Variants of an antibody Fv against a TFIIS N-terminal domain

The target is the TFIIS N-terminal domain of putative transcription elongation factor S-II from Caenorhabditis elegans: EETQSLCKQVDDICNNGMESVEQCNKLLDQLSKIPMSIEIIQKTNIGIKVNMMRKKVTDDAVAKRAKNIIKDWKNVVDGK

The starting Fv, with heavy (HC) and light (LC) chains each numbered sequentially, is: VH: QITLKESGPTLVKPTQTLTLTCTFSGFPLTDYLDALSWIRQPPGKALEWLASISGFDDKSYNPSLKSRLTVTKDTSKNQVVLTMTNMDPVDTATYYCARLYDFKLDYWGQGTLVTVSS VL: DIQMTQSPSSLSTSVGDRVTITCRASQDISVILAWYQQKPGKAPKLLIYDASKLQSGVASRFSGSGSGTDFTFTISSLQPEDVATYFCQQFSFTTLTFGQGTKLEIK

Structure prediction before any mutation:
Amino acid sequence: EETQSLCKQVDDICNNGMESVEQCNKLLDQLSKIPMSIEIIQKTNIGIKVNMMRKKVTDDAVAKRAKNIIKDWKNVVDGK
Amino acid sequence: QITLKESGPTLVKPTQTLTLTCTFSGFPLTDYLDALSWIRQPPGKALEWLASISGFDDKSYNPSLKSRLTVTKDTSKNQVVLTMTNMDPVDTATYYCARLYDFKLDYWGQGTLVTVSS
Amino acid sequence: DIQMTQSPSSLSTSVGDRVTITCRASQDISVILAWYQQKPGKAPKLLIYDASKLQSGVASRFSGSGSGTDFTFTISSLQPEDVATYFCQQFSFTTLTFGQGTKLEIK
Repeated sequence: EETQSLCKQVDDICNNGMESVEQCNKLLDQLSKIPMSIEIIQKTNIGIKVNMMRKKVTDDAVAKRAKNIIKDWKNVVDGK
Repeated sequence: QITLKESGPTLVKPTQTLTLTCTFSGFPLTDYLDALSWIRQPPGKALEWLASISGFDDKSYNPSLKSRLTVTKDTSKNQVVLTMTNMDPVDTATYYCARLYDFKLDYWGQGTLVTVSS
Repeated sequence: DIQMTQSPSSLSTSVGDRVTITCRASQDISVILAWYQQKPGKAPKLLIYDASKLQSGVASRFSGSGSGTDFTFTISSLQPEDVATYFCQQFSFTTLTFGQGTKLEIK
């Protein structure tokens, strides 16, 4: 119900693409507002997708933002 | 020291379900960058990726085989399990598990040959 | 899904020769490409990752280059122990894809 709605929001955000710095920043802005849980992460594969963005981007600031959001989500998974 | 070892049946009949276990050590498979992947190789042919499962329990599957595959993990036992339904002689292959770290397969098990034959 | 086209499919050359193998991706994969060596009866061994970075413990005669869609793997001076099949591998869109392999022989 609420979790299903949040999963749909995450999926919709990811449909915007990750090819440009502007697209990556917009995606990261939108994801930072989602109240993430381990269930949402597991159902959407968003951790894999953002980690791929981190690996592919040549812009250092975007890569650092992606790394930081992944670190925040690791804390969610670890129960912090 | 990172190690991986595949175990399971070496002979399976057509239509049966194959269950393979990868027992791993030297990494906890709870780190975000860690995943365990299953790859197969028919004799004399190319490598084919089957499935991966990450430290966050994110799962991904080869789209052409997705309906037949399930991957799960039990990190308390240091095991990842692959299930593949409706086996056919064309599925005869060596099955490997390998660690996928930062999008590269840096450690591989020795592989196990699974023959599908009546 | 991303397709990898690896060429040549087989190659026979002499000890000391320079060997070049290529992979082409159907879409831009940046530098997220790895190269593996597989000897008969053995599991693959990672040689090159991120298109050009040498894995620890791998001989310096192995190298890689490229970005985007076109990637090259090179053995600067072929040794007898390099007889193997070589594969490229990419990861994108949550899936892994291997090239079909290049069988390298000495003759």

All structures and binding outcomes here are computational predictions, untested by experiment.

The first mutant has aspartate in place of LC Ser92 in CDR-L3, whose contacts are unknown because the starting design cannot be placed reliably on the target. The calculation rates the two about equally, and the start is retained. The mutant's placement is also uncertain.

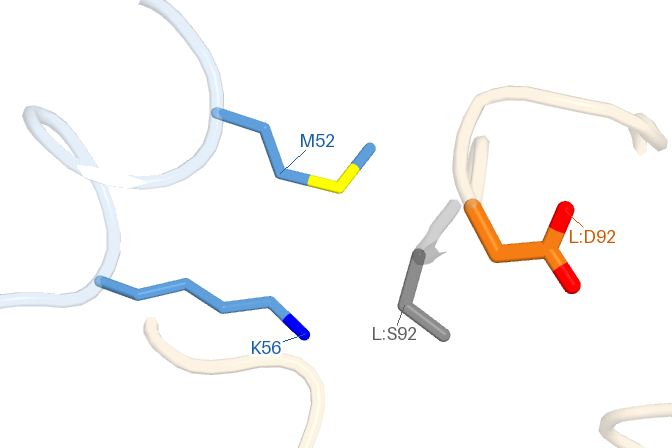
Aspartate (orange) in place of LC Ser92 (gray), with target Met52 and Lys56 (blue). Throughout, dashed lines are the polar contacts of just the one model drawn; the discussion ignores those that don't recur across predictions.

The next mutant combines phenylalanine in place of HC Tyr32 (CDR-H1), asparagine in place of HC Asp58 (CDR-H2) and lysine in place of LC Val31 (CDR-L1), all without known contacts. It is strongly favored by the calculation and becomes the best design so far. In a now credible pose, HC Phe32 lies against a largely nonpolar helical patch of target Ile41, Gly47, Ile70, Trp73 and Lys74. HC Asn58 hydrogen-bonds to the backbone of target Gln42, and LC Lys31 grazes target Lys55. Ring burial and hydrogen bonding plausibly help, but no single change can be credited.

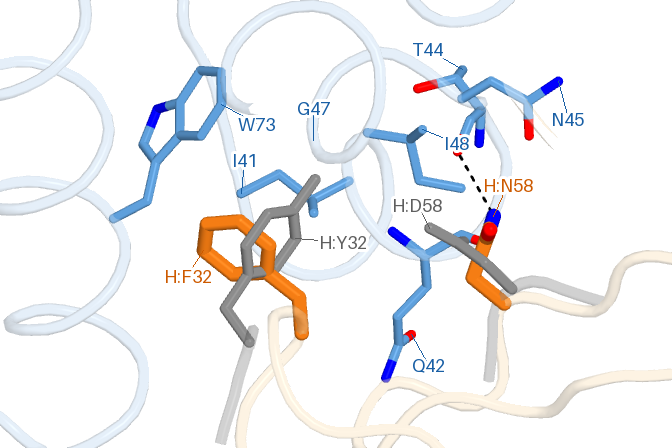
Phenylalanine and asparagine in place of HC Tyr32 and Asp58, with the earlier binder overlaid on the new pose beside target Ile41, Gln42, Gly47 and Trp73.

Another mutant has glycine in place of LC Ser30, phenylalanine in place of LC Ile32 (both CDR-L1) and isoleucine in place of LC Phe91 (CDR-L3). On the target, the old serine touches Lys56, the isoleucine Met52, Lys55 and Lys56, and the phenylalanine Met52. The outcome is neutral, and none is kept. LC Phe32 reaches the same partners, Gly30 only brushes its neighbor and Ile91 loses steady contact. Opposing effects could be cancelling.

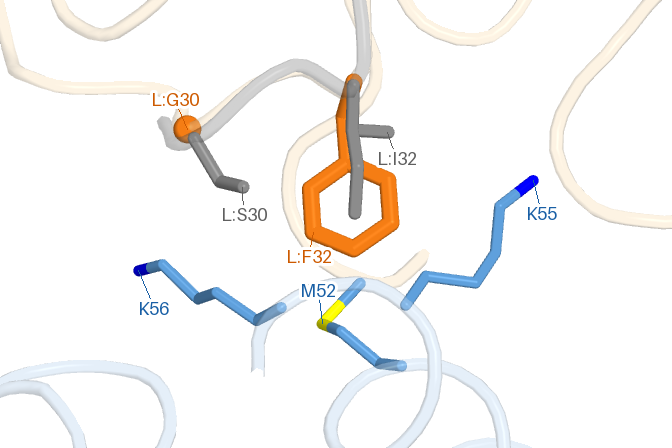
Phenylalanine and glycine in place of LC Ile32 and Ser30, with target Met52, Lys55 and Lys56.

Leucine goes in place of HC Phe103, a CDR-H3 residue resting on target Asn51, Met52 and Lys55. The calculation shows no clear preference, so phenylalanine stays. Leucine still covers Met52 and Lys55, suggesting that nonpolar bulk matters more here than aromaticity.

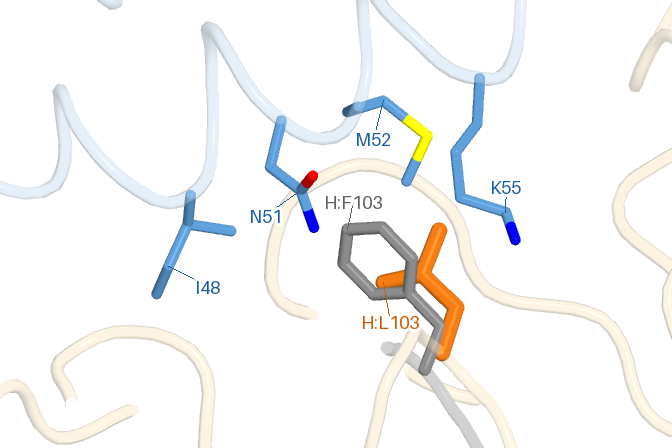
Leucine in place of HC Phe103, with target Ile48, Asn51, Met52 and Lys55.

Isoleucine is tried in place of LC Lys31, which only skims target Lys55. It is slightly disfavored and is dropped. The isoleucine meets target Met52, but the Fv docks differently, so the cost is hard to assign to one contact.

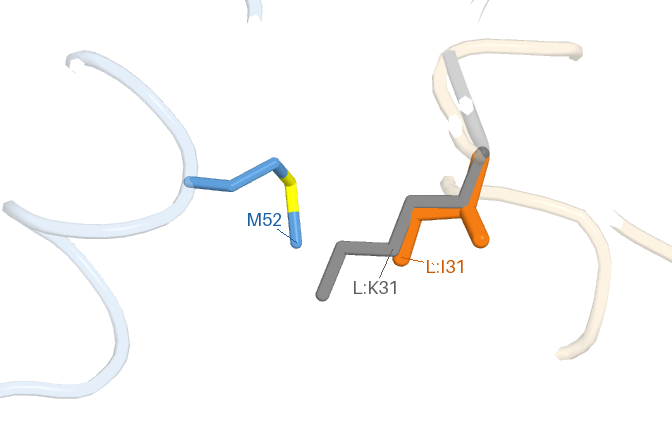
Isoleucine in place of LC Lys31, with the earlier binder overlaid on the new pose beside target Met52.

The following mutant has methionine in place of HC Thr30 (CDR-H1), threonine in place of HC Asp102 (CDR-H3) and glutamine in place of LC Lys31. The aspartate forms salt bridges with target Arg54 and Lys55, while HC Thr30 and LC Lys31 lightly touch target Val77 and Lys55, respectively. The calculation disfavors the set, which is discarded. HC Met30 has no lasting contact, HC Thr102 just reaches target Asn51 and Lys55, and LC Gln31 hydrogen-bonds to that lysine's backbone. The lost salt bridges are a likely cause, though their effect is not isolated.

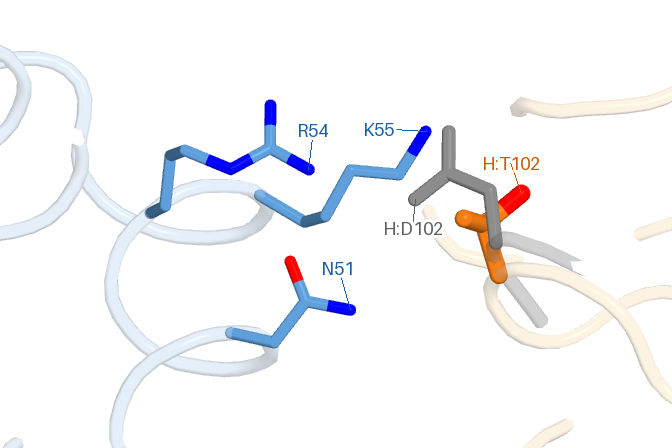
Threonine in place of HC Asp102, with target Asn51, Arg54 and Lys55.

Tyrosine returns in place of HC Phe32, which contacts target Ile41, Gly47, Ile70, Trp73 and Lys74. This is neither favored nor disfavored, and phenylalanine remains. Tyrosine occupies much the same patch and hydrogen-bonds to the backbone of target Gly47 and Ile48. Either ring appears to serve, so the earlier large gain probably owes more to HC Asn58, LC Lys31 or both.

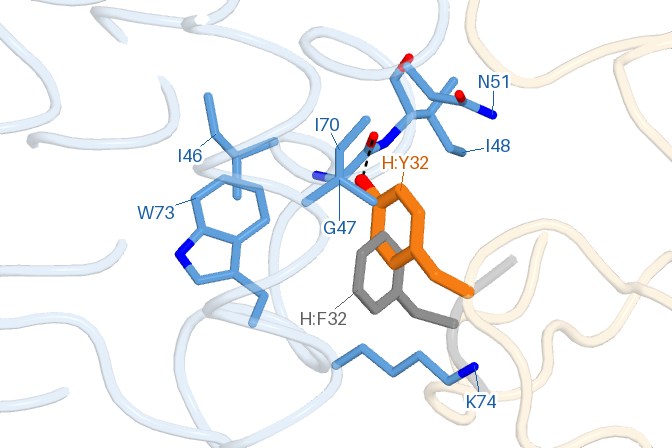
Tyrosine in place of HC Phe32, with target Gly47, Ile48, Ile70 and Trp73.

In CDR-L3, threonine goes in place of LC Phe93, which has no persistent target contact. The mutant is favored by the calculation and is carried forward. Threonine makes only glancing contact with target Met52, too little to explain the gain, although a smaller side chain may be easier to accommodate.

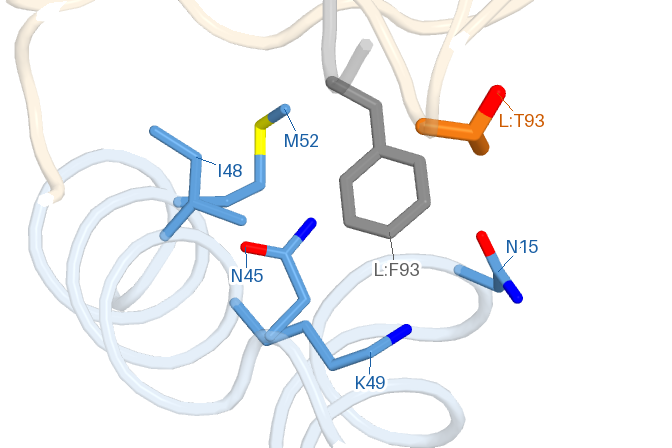
Threonine in place of LC Phe93, with target Ile48, Lys49 and Met52.

Arginine is tried in place of HC Asn58, which hydrogen-bonds to the backbone of target Gln42 and leans on Asn45 in a target loop. The calculation disfavors it, and asparagine stays. Arginine hydrogen-bonds to target Asn45 and the Lys43 backbone and touches Thr44, while HC Phe32 and Phe56 lose target Ile70 and Ile38, respectively. The longer side chain may unsettle the nearby nonpolar packing.

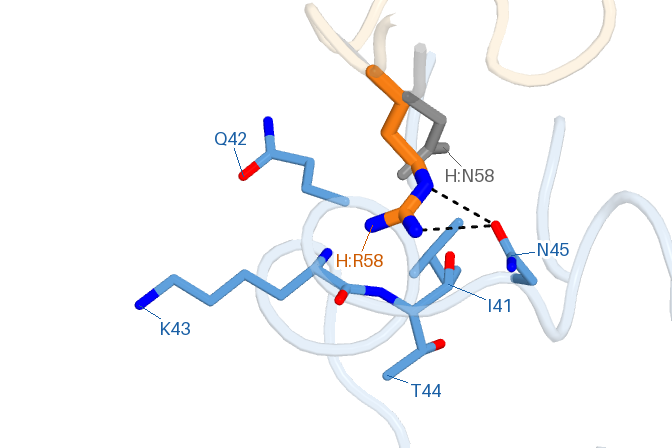
Arginine in place of HC Asn58, with target Ile41 through Asn45.

In CDR-L2, tyrosine goes in place of LC Asp50, a salt-bridge partner of target Lys55. The change is disfavored and is not kept. Tyrosine lies along the lysine and hydrogen-bonds to it, but a neutral group probably cannot replace the charge pairing.

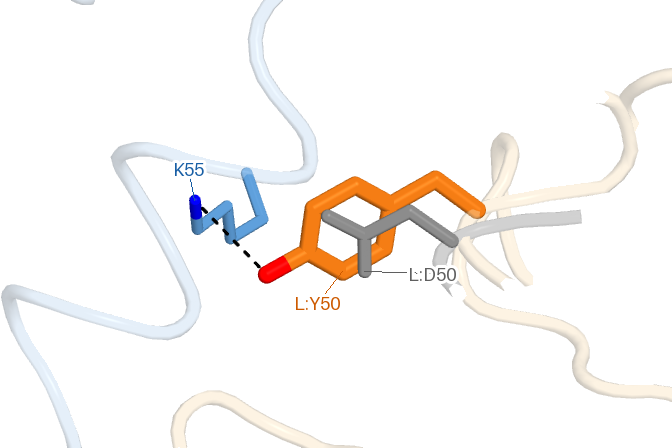
Tyrosine in place of LC Asp50, with target Lys55.

Isoleucine in place of LC Phe91, which rests against target Met52, is now tested alone. The calculation favors this mutant, making it the best design so far. Isoleucine scarcely reaches Met52, while HC Phe56 gains a backbone hydrogen bond to target Gln42. Less bulk here may let the Fv settle better elsewhere.

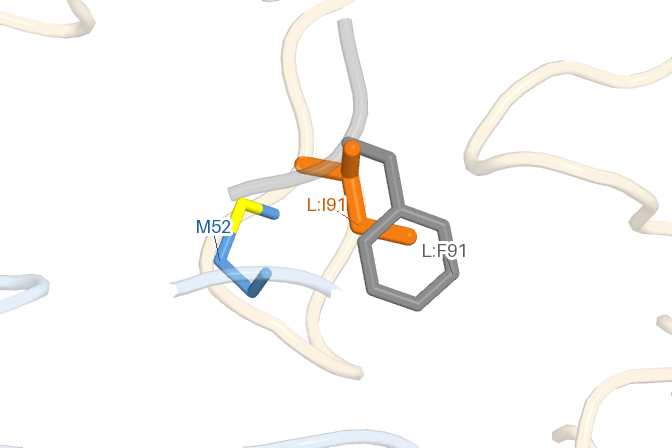
Isoleucine in place of LC Phe91, with target Met52.

Phenylalanine in place of LC Ile32, which contacts target Met52, Lys55 and Lys56, is also tested alone. It is strongly disfavored, and isoleucine remains. The ring keeps both lysines but loses Met52, and HC Phe56 loses its contact with target Ile38 and its bond to Gln42. The ring may shift the Fv, though the cost seems to depend on context, since the earlier combination containing LC Gly30 and Phe32 is neutral.

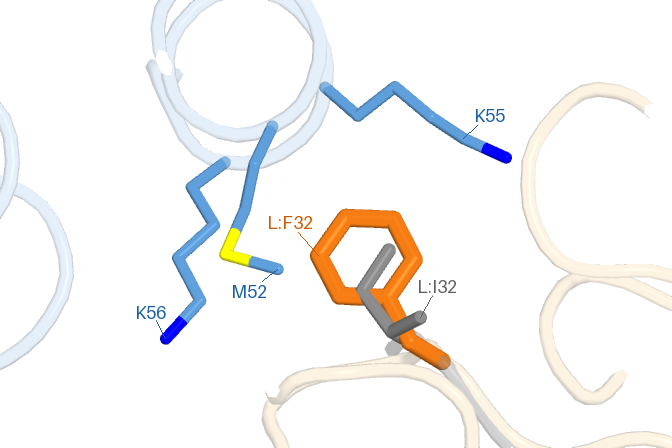
Phenylalanine in place of LC Ile32, with target Met52, Lys55 and Lys56.

Phenylalanine returns in place of LC Thr93, which now sits against target Lys49. The reversal is disfavored by the calculation, so threonine stays. The ring spreads over target Asp11, Cys14, Lys49 and Met52, but HC Asn58 loses its hydrogen bond to the target Ile41 backbone while gaining one to Asn45. Both directions of this exchange suggest that the smaller residue fits better, despite touching less here.

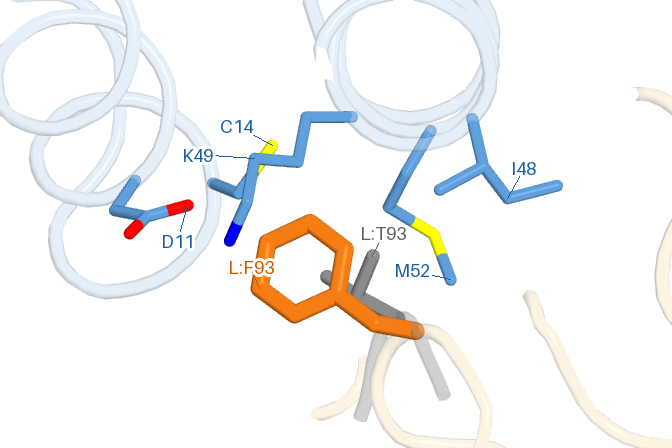
Phenylalanine in place of LC Thr93, with target Asp11, Cys14, Lys49 and Met52.

Methionine goes in place of HC Leu36, a CDR-H1 residue without stable target contact. The change is slightly favored and joins the best design so far. Methionine does not engage the target either, so any benefit is presumably indirect.

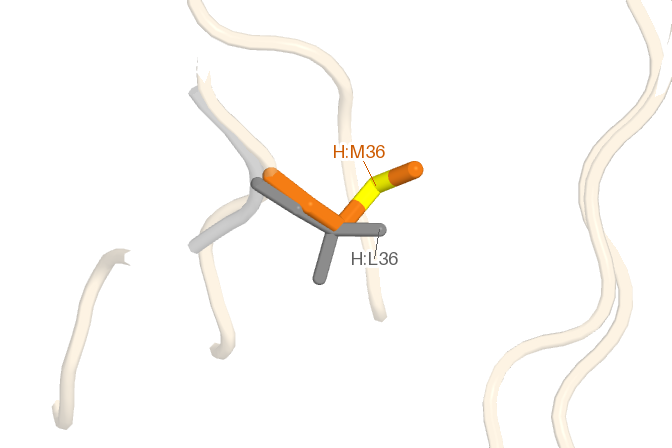
Methionine in place of HC Leu36, with no target residue close enough to show.

Serine is tried in place of HC Pro28, also in CDR-H1 and without a regular target partner. The calculation is essentially indifferent, and proline is retained. Serine likewise finds no partner, consistent with a position outside the interface.

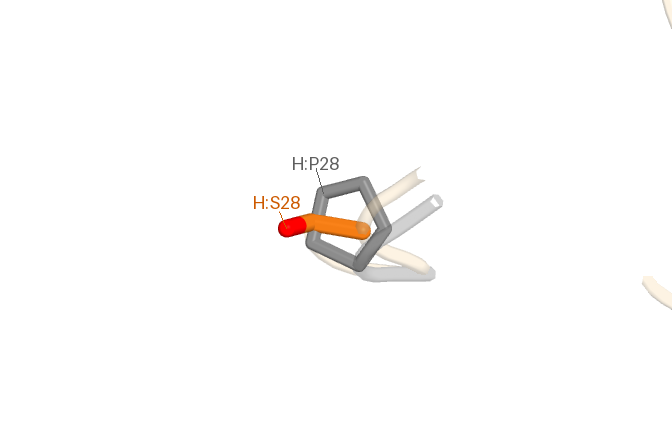
Serine in place of HC Pro28, with no target residue close enough to show.

Tryptophan goes in place of LC Ser30, which touches target Lys56. This mutant is disfavored and set aside. Tryptophan keeps Lys56 and adds target Asn15, but HC Leu33, Phe56 and Asn58 lose contacts, and HC Asp31 approaches the like-charged target Asp78. The large ring may pull the HC out of its preferred position.

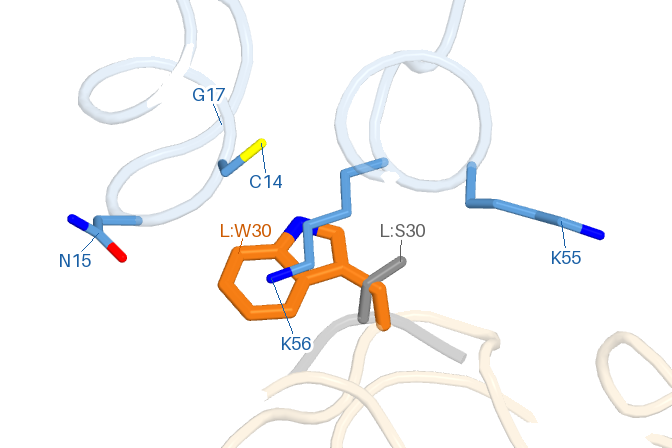
Tryptophan in place of LC Ser30, with target Asn15, Lys55 and Lys56.

In CDR-H2, methionine goes in place of HC Phe56, which covers target Ile38, Ile41 and Val77 and hydrogen-bonds through its backbone to Gln42. The calculation rates them about level, and phenylalanine stays. Methionine reaches all the same residues, suggesting that a flexible nonpolar chain can stand in for the ring.

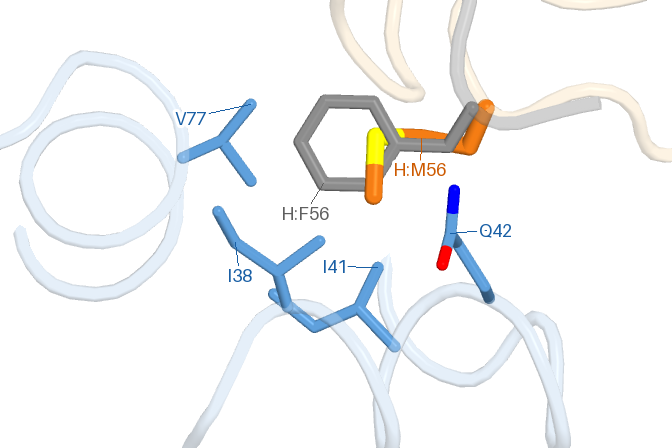
Methionine in place of HC Phe56, with target Ile38, Ile41, Gln42 and Val77.

The best design overall carries HC Phe32, Met36 and Asn58 with LC Lys31, Ile91 and Thr93. The calculation strongly favors it over the start, and its interface is confidently predicted. Its sequence is: VH: QITLKESGPTLVKPTQTLTLTCTFSGFPLTDFLDAMSWIRQPPGKALEWLASISGFDNKSYNPSLKSRLTVTKDTSKNQVVLTMTNMDPVDTATYYCARLYDFKLDYWGQGTLVTVSS VL: DIQMTQSPSSLSTSVGDRVTITCRASQDISKILAWYQQKPGKAPKLLIYDASKLQSGVASRFSGSGSGTDFTFTISSLQPEDVATYFCQQISTTTLTFGQGTKLEIK

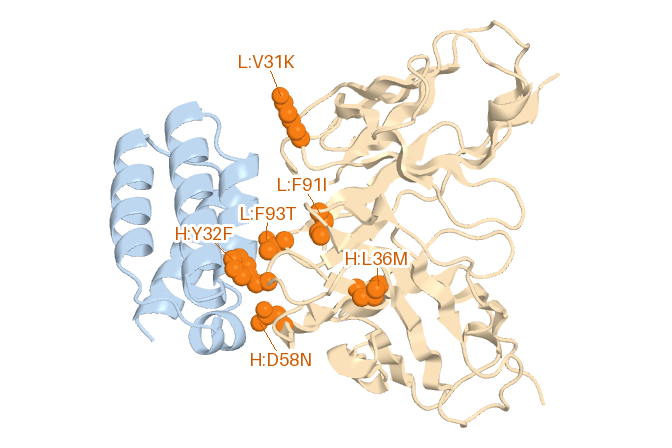
The final complex, with the target pale blue, the binder pale orange and side chains that differ from the start as orange spheres.

The predictions favor a binder that covers the target's nonpolar helical surface and pairs acids with its basic residues. An aromatic ring suits HC 32, against target Ile41, Gly47 and Ile70. Sizeable nonpolar side chains suit HC 56, against target Ile38, Ile41 and Val77, and HC 103, against target Ile48, Met52 and Lys55, with HC Leu33 alongside. HC Asp102 pairs with target Arg54 and Lys55, LC Asp50 with target Lys55, and HC Asp31 with target Lys74. Asparagine at HC 58 supplies hydrogen bonds to the target backbone at Ile41 and Gln42.

On the LC, the predictions favor modest size, as in Ser30, Ile32, Ile91 and Thr93, and slightly prefer lysine to isoleucine at 31. They argue against large aromatic rings at LC 30, 32, 91 and 93, arginine at HC 58, and removing the acids around target Lys55, even when the replacement adds contacts.